Q: The target is the Tol-pal system-associated acyl-CoA thioesterase from Acetobacteraceae, possibly one domain of it, with this sequence: MKHSYELRVYYQDTDAGGIVYHANYLAFAERARTEALRERGTPHAQMVAEYGVMFVVRRVNLHYQRPARLEDVIRVETVFHEVGGASVTLLQHFWRDSDALAVLELGLGCIRVSDGRAARIPADWARKLRA
The binder is a 76-residue minibinder, and the first template is this starting design: MSREERFIRIFLKFLDAVQEKLSKENGKDGGEFSISMEFDPENGKVKLSLEVPKDQYDEETLKEIVKAMVEAIKAN

This is the structural model for those sequences.
Amino acid sequence: MKHSYELRVYYQDTDAGGIVYHANYLAFAERARTEALRERGTPHAQMVAEYGVMFVVRRVNLHYQRPARLEDVIRVETVFHEVGGASVTLLQHFWRDSDALAVLELGLGCIRVSDGRAARIPADWARKLRA
Amino acid sequence: MSREERFIRIFLKFLDAVQEKLSKENGKDGGEFSISMEFDPENGKVKLSLEVPKDQYDEETLKEIVKAMVEAIKAN
């Protein structure tokens, strides 16, 4: 299942050269990821509250291809690529119309909040993330 | 500050360094690159990779980017 999130580039998102700060792609991705988790019925805050486990970032890759500029509309497409017992790999593609702007790959681990040790993703969360 | 928060902060500093060097080199519109970072807490290792198209960036630009990435690690 692919989740879509759309945003418009504002002046504050761009540097002096008129392009979106590279670091802002992570912020755009985080918002898109939050909405994707909500759409799957797996909001992160609920997982933490109910099970005492949380996702943490273990790996990040940004493949940057083309700039975005003021007034561009960016579509972020989020896919839960692999869901393991204690890990998740997500892919997030950034588009302007049919132009590929960037791809973010995120590797998440799952840990117990109380001690930071590796923990399994709760079974009903994993099922929903795989669906 | 947790290790996970520091991990993402360092990665953002790498992206800022790439942006700054591209601006200084007179307006490459953010040429193509891949940058990745991976944290292995069991072994206390961090892996960092930078991939760029051959000949897209001159040697001096690449040296400046690597230098800035090292400084981001030392500062955090």
Structures and binding outcomes here are all a prediction model's plausible guesses; nothing has been measured. Take Gln19His first, on the binder's first helix. Is this variant predicted to be worse at binding the target than the template?

A: No, it is predicted to be better. Gln19 already hydrogen-bonds to the target's Asp15 and to the backbone of its His22, and rests against Tyr21 and His22. His19 keeps those bonds, adds one to the side chain of His22, and also packs against Asp15 and Ile19. A likely reason is that histidine pairs a flat ring with polar nitrogens, so it can do both jobs at once. His19 is carried forward into the template.

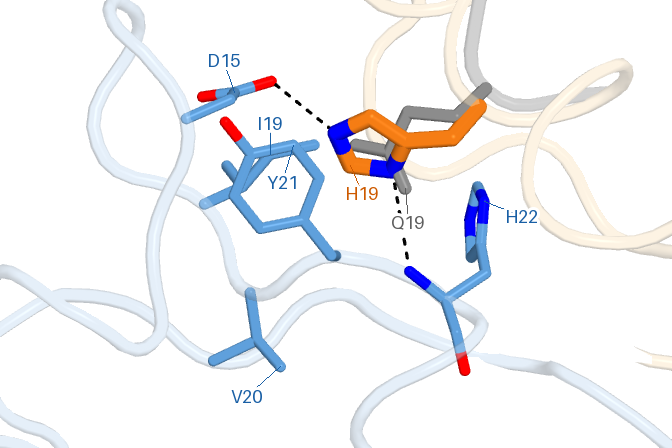
Close-up of Gln19His, with the old side chain in gray, the new one in orange and the target's Asp15, Ile19, Val20, Tyr21 and His22 in blue. Each close-up shows one of several predicted models, with close polar atoms joined by dashes; some don't hold up in repeat predictions, and the text doesn't count them.

Q: Next is Ser34Leu, on the binder's first strand, a small polar residue replaced by a larger greasy one. Is that variant worth synthesizing if my goal is tighter predicted binding?

A: Probably not; predicted binding looks unchanged. Ser34 hydrogen-bonds to the target's His63 and sits against it. Leu34 loses the bond but keeps the packing. Elsewhere, the binder's Ser36 no longer touches the target's Asn61, and the binder's Arg3 comes close to the target's Arg58, a meeting of like charges. The retained contact with His63 may be enough to offset the lost bond. The template still has Ser34.

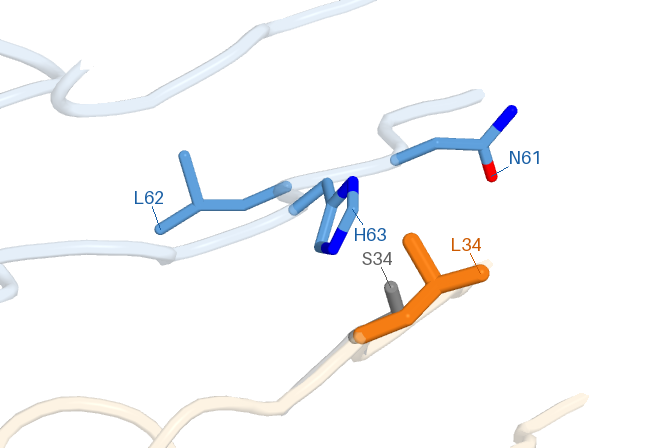
Close-up of Ser34Leu beside the target's Asn61, Leu62 and His63.

Q: Back to the helix, with His19Phe: an aromatic ring stays, but the nitrogens go. Does predicted binding to the target drop?

A: Yes, it drops. His19 bonds to the target's Asp15 and to both the side chain and backbone of His22, while touching Ile19 and Tyr21 as well. Phe19 makes none of those bonds; it packs only on His22 and Tyr64. The binder's Leu15 also loses its contacts with the target's Ala23 and Leu26. The simplest inference is that an aromatic ring alone cannot replace the polar half of histidine's role here. His19 stays in the template.

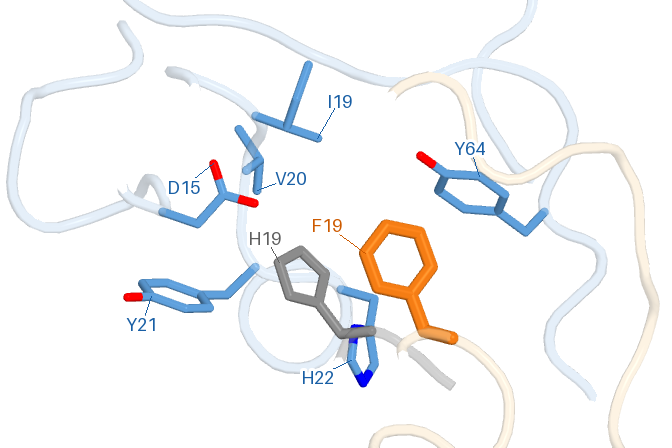
Close-up of His19Phe beside the target's Asp15, Ile19, Val20, Tyr21, His22 and Tyr64.

Q: What is the verdict on Phe7Trp, near the start of the same helix, where one aromatic residue gives way to a bulkier one?

A: Neutral, by prediction. Phe7 packs on the target's Val57, Arg58 and Val60, yet Trp7 has no lasting contact with the target at all. Leu15 also lets go of the target's Leu26, and His19 loses its bond to the side chain of His22. With so much lost and no predicted penalty, the contacts don't explain the result. They do suggest that Phe7's packing is not decisive. Phe7 remains in the template.

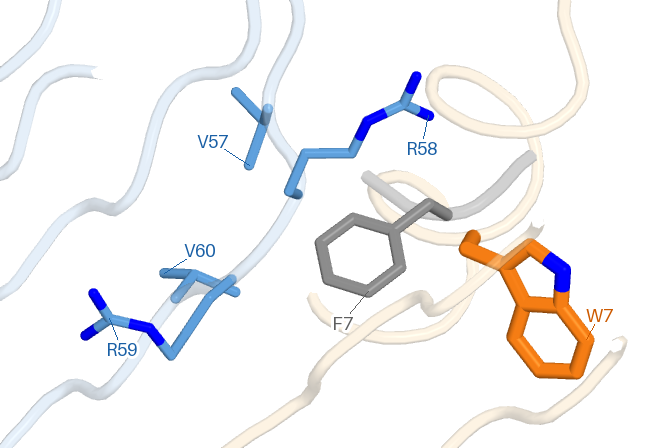
Close-up of Phe7Trp beside the target's Val57, Arg58, Arg59 and Val60.

Q: One position along the helix is Ile8Leu, which rearranges a greasy side chain without changing its size. In the computational model, does it tighten or loosen the complex?

A: Neither; the modelled complex holds about as well as before. Ile8 packs on the target's Val57, and Leu8 only grazes it. Both side chains are hydrophobic and equal in size, so a small effect is unsurprising, and this single contact seems to carry little weight. The template keeps Ile8.

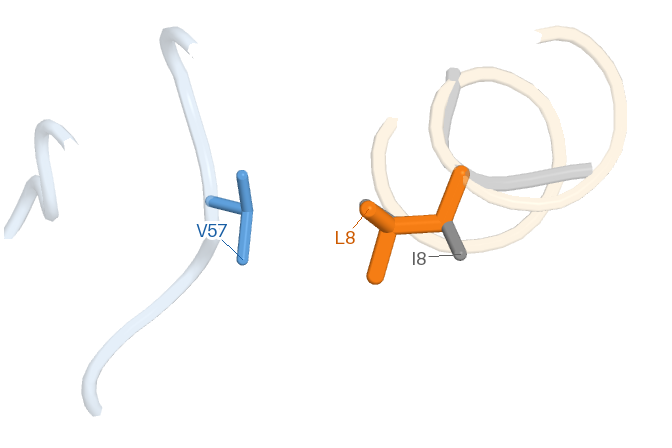
Close-up of Ile8Leu beside the target's Val57.

Q: On the strand, Ile35Val trims a greasy side chain slightly. If that were the only difference from the template, would predicted binding remain the same?

A: Yes, it is predicted to remain about the same. Ile35 pairs with the target's Leu62 backbone to backbone, and Val35 keeps that pairing. The backbone of Val35 also gains a hydrogen bond to the target's Asn61. Valine is still hydrophobic, which probably explains why it is tolerated. Ile35 stays in place.

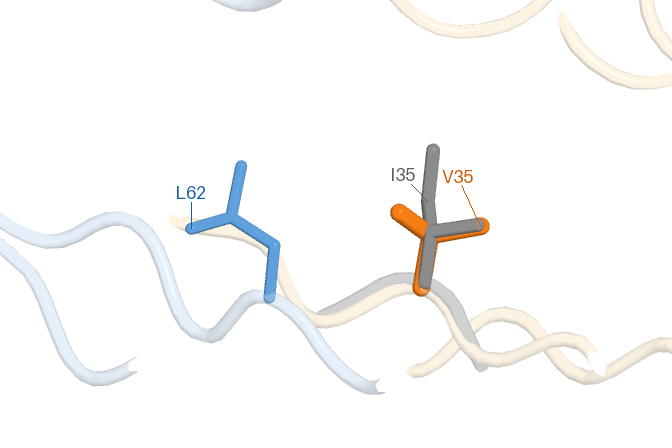
Close-up of Ile35Val beside the target's Leu62.

Q: Now Gly30His, in the loop between the helix and the strand. This adds a whole side chain where there was none. Is the variant predicted to be worse at binding than the template?

A: No, it is predicted to be equivalent. Gly30 has only a glancing contact with the target's Tyr64. His30 packs on Tyr64 and His22 and hydrogen-bonds to His22. At the same time, His19 loses its own bond to the side chain of His22. The new histidine appears to take over a bond rather than add one, which may be why the gain comes to nothing. Gly30 is retained.

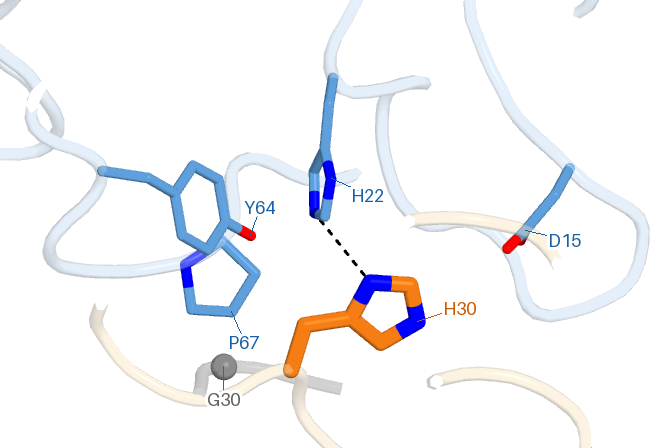
Close-up of Gly30His beside the target's Asp15, His22, Tyr64 and Pro67.

Q: Ile35Glu returns to the strand, this time with a negative charge. Is it worth synthesizing for tighter predicted binding?

A: No, it is predicted to bind worse. The backbone pairing with the target's Leu62 is the same with Ile35 or Glu35, so the contacts do not show where the loss comes from. The inference is that a charged side chain is poorly suited to a spot where valine was accepted. The template goes on with Ile35.

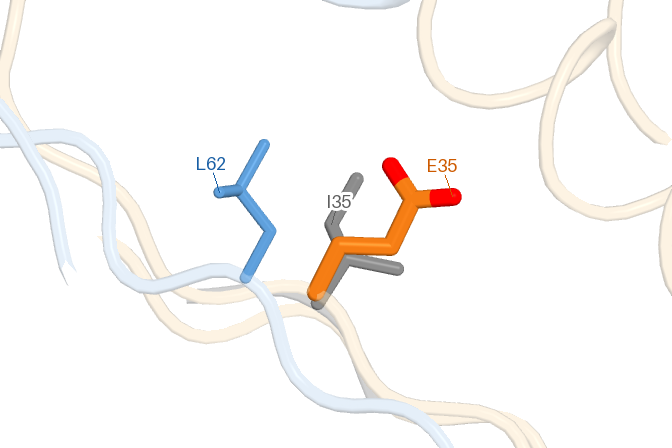
Close-up of Ile35Glu beside the target's Leu62.

Q: Consider His19Arg, which puts a long, positively charged side chain near the target's acidic Asp15. Does predicted binding drop or climb?

A: It drops, and by a large margin. Opposite charges might suggest a pairing with Asp15, but the model shows none. Arg19 keeps a hydrogen bond to the side chain of His22 and some packing there, and loses everything His19 had with Asp15, Ile19, Tyr21 and the backbone of His22. Leu15 again loses the target's Ala23 and Leu26, as it did with Phe19, while the binder's Glu32 newly touches the target's Gln65. Arginine's greater length and charge probably suit this site badly. His19 is kept.

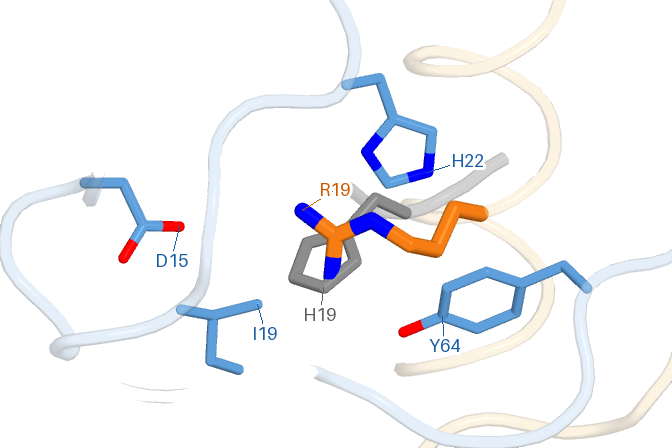
Close-up of His19Arg, with the old binder laid onto the new pose, beside the target's Asp15, Ile19, His22 and Tyr64.

Q: Further along the helix comes Leu22Phe, from a greasy chain to an aromatic ring. What is the verdict?

A: Neutral, by prediction. Leu22 hardly meets the target's His22, and Phe22 has no lasting contact with the target. Leu15 also loses its touch on the target's Leu26. Since residue 22 contributes so little to the interface to begin with, changing it probably has little to disturb. Leu22 remains.

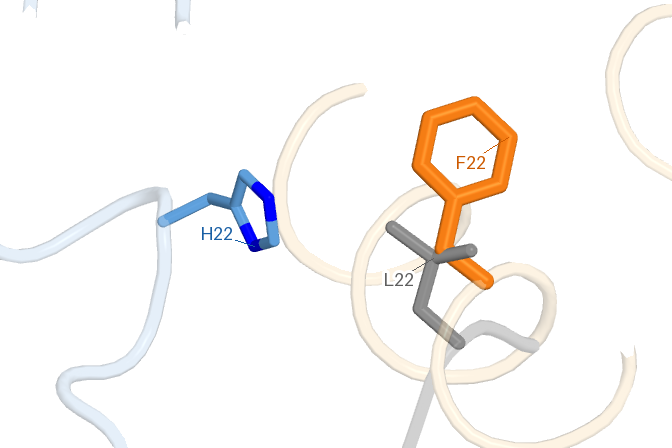
Close-up of Leu22Phe beside the target's His22.

Q: Ser34Ala removes just the hydroxyl from the strand residue that leucine replaced earlier. Does this tighten or loosen the modelled complex?

A: Neither; it is predicted to bind about as well. The hydrogen bond from Ser34 to the target's His63 disappears, while the packing against His63 remains. That matches Ser34Leu: two hydrophobic side chains of different sizes both lose the bond at no clear cost. The bond therefore looks dispensable in the model. Ser34 stays in the template.

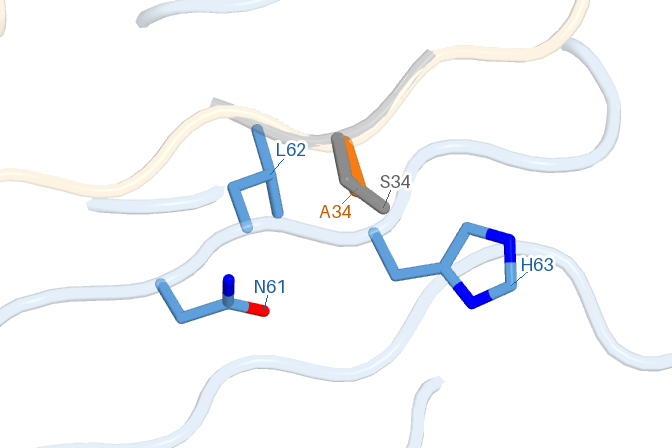
Close-up of Ser34Ala beside the target's Asn61, Leu62 and His63.

Q: Then Ile35Ser, small and polar but uncharged. If it were the only difference from the template, would predicted binding remain the same?

A: No, it is predicted to decrease. Ser35 keeps the backbone pairing with the target's Leu62, and its backbone even gains a hydrogen bond to Asn61, the same gain seen with Val35. The backbone contacts therefore cannot account for the loss. What serine and glutamate share is polarity, so the position seems to favor a hydrophobic side chain. Ile35 is kept once more.

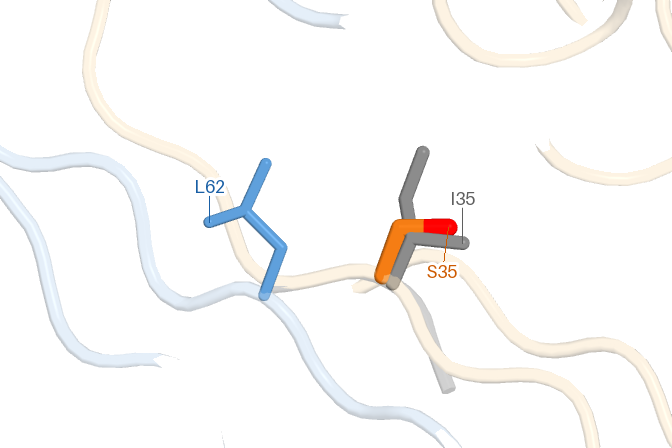
Close-up of Ile35Ser beside the target's Leu62.

Q: Two residues along the strand, Met37Gly strips away a long side chain entirely. Is this variant predicted to be worse at binding than the template?

A: No, it is predicted to be better. Met37 meets the target only through backbone pairing with Val60, and Gly37 preserves that pairing. Around it, the binder's Ile35 now packs on the target's Leu62, while Phe7 lets go of Val60. One contact gained and one lost do not fully explain the improvement. Perhaps removing a bulky side chain that had no lasting target contact of its own lets its neighbors settle better. Gly37 joins His19 in the template.

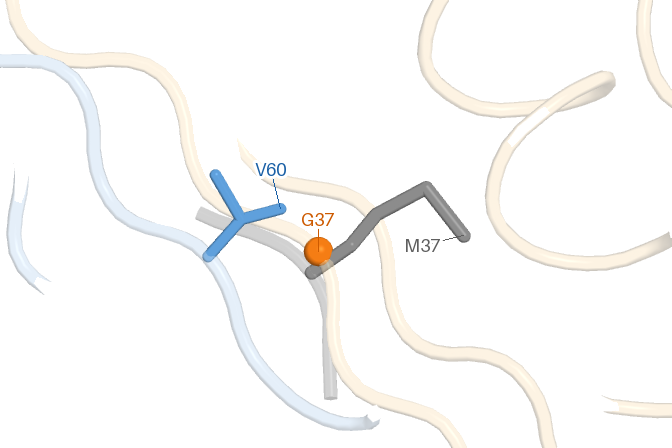
Close-up of Met37Gly beside the target's Val60.

Q: With both of those in the template, try Glu32Ser in the loop just before the strand, which removes a negative charge. Is it worth making for tighter predicted binding?

A: Probably not; predicted binding looks unchanged. Glu32 hydrogen-bonds to the target's His63 and packs on it. Ser32 loses both and only brushes Tyr64 and Gln65. As with the changes at Ser34, giving up a hydrogen bond to His63 carries no visible penalty, so polar contact there may contribute little. Glu32 stays.

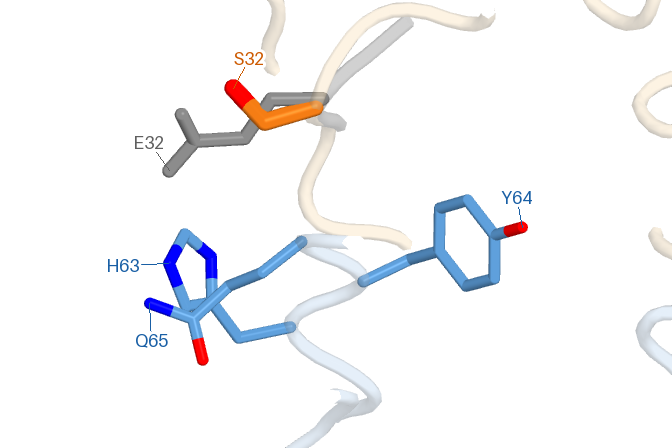
Close-up of Glu32Ser beside the target's His63, Tyr64 and Gln65.

Q: Ile35Val can now be asked again, because Ile35 has gained a side-chain contact since Met37 became glycine. Does predicted binding drop this time?

A: No, it holds steady. Val35 keeps the backbone pairing with the target's Leu62 but loses the side-chain packing on it, and Glu32 picks up a contact with Gln65. Valine is slightly smaller than isoleucine but still hydrophobic, and it is tolerated in both templates. Ile35 remains.

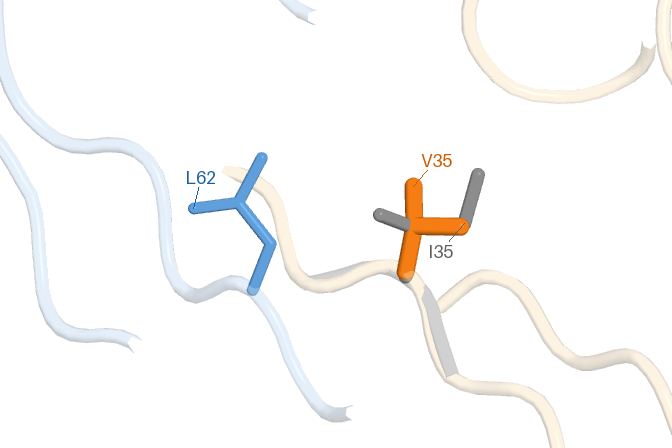
Close-up of Ile35Val, in the template carrying Gly37, beside the target's Leu62.

Q: What is the verdict on Val18Ile, on the helix right beside His19, which adds a little greasy bulk?

A: Neutral, by prediction. Neither Val18 nor Ile18 has a lasting contact with the target, and no other contact changes. A slightly larger hydrophobic side chain that doesn't reach the target would be expected to matter little to binding. Val18 is kept.

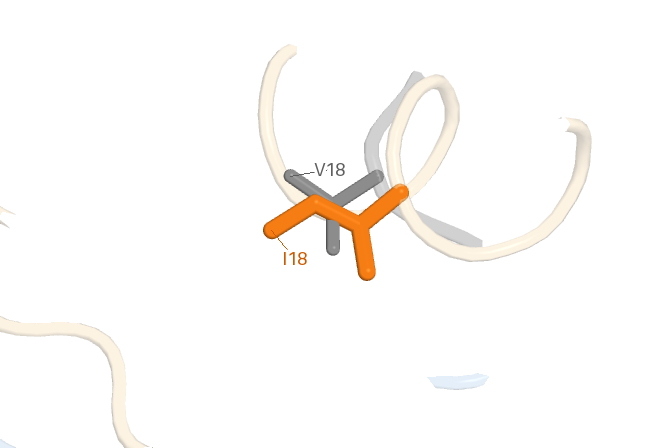
Close-up of Val18Ile, with no target residue close enough to be drawn.

Q: And Leu15Met, also on the helix, trading a branched greasy side chain for an unbranched, more flexible one? Does it tighten or loosen the modelled complex?

A: Neither; the prediction is about level. Leu15 packs on the target's His22, Ala23 and Leu62. Met15 keeps His22 and Ala23 but exchanges Leu62 for Leu26. The binder's Asp29 loses its salt bridge with the target's Arg69, and Glu32 gains a contact with Gln65. Both side chains are hydrophobic, which plausibly lets one stand in for the other. Leu15 stays.

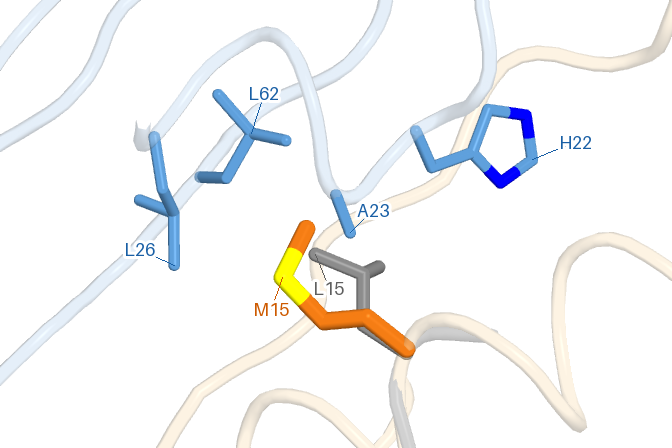
Close-up of Leu15Met beside the target's His22, Ala23, Leu26 and Leu62.

Q: Which design is the best overall, then?

A: It is the starting design with Gln19His/Met37Gly, predicted to bind better than the start: MSREERFIRIFLKFLDAVHEKLSKENGKDGGEFSISGEFDPENGKVKLSLEVPKDQYDEETLKEIVKAMVEAIKAN

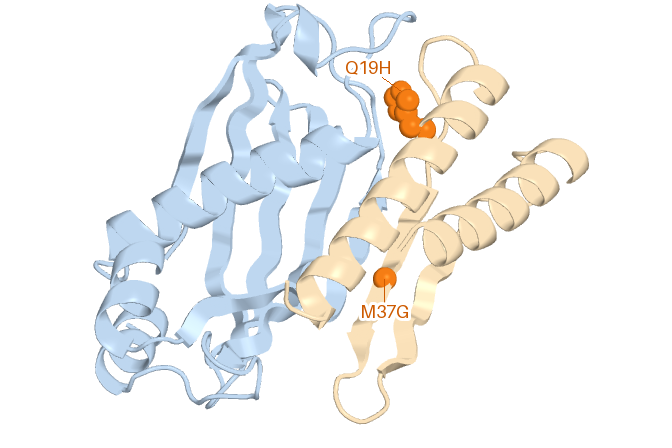
The whole final complex, with the target in pale blue, the binder in pale orange and the side chains that differ from the start as orange spheres.

Q: So what does this target want from a binder?

A: The predictions favor a helix and a strand working together. On the helix, position 19 matters most among those tested. It wants a side chain that can hydrogen-bond to the target's Asp15 and His22 while packing beside them: histidine is favored over glutamine, phenylalanine loses the bonds and falls behind, and arginine is much worse. Close by, Leu15 covers His22 and Ala23, and methionine is predicted to do this about as well. Phe11 and Leu12 add greasy contacts around Ala23, Leu26 and Val60, though neither was varied.

The binder's strand pairs backbone to backbone with the target's strand at Arg58, Val60, Leu62 and Tyr64. Position 35 should stay hydrophobic: isoleucine and valine are level, while serine and glutamate are predicted to be worse even with the pairing intact. Position 37 favors glycine over methionine, the only two residues compared there, for reasons the contacts leave partly open.

Other positions look forgiving. The changes tried at 7, 8, 18, 22, 30, 32 and 34 leave predicted binding about the same, even where contacts vanish, including hydrogen bonds to His63. The things to avoid are a long, positively charged side chain at 19 and polar side chains at 35. It is also unwise to judge a change by counting contacts alone, since several variants lose some at no predicted cost.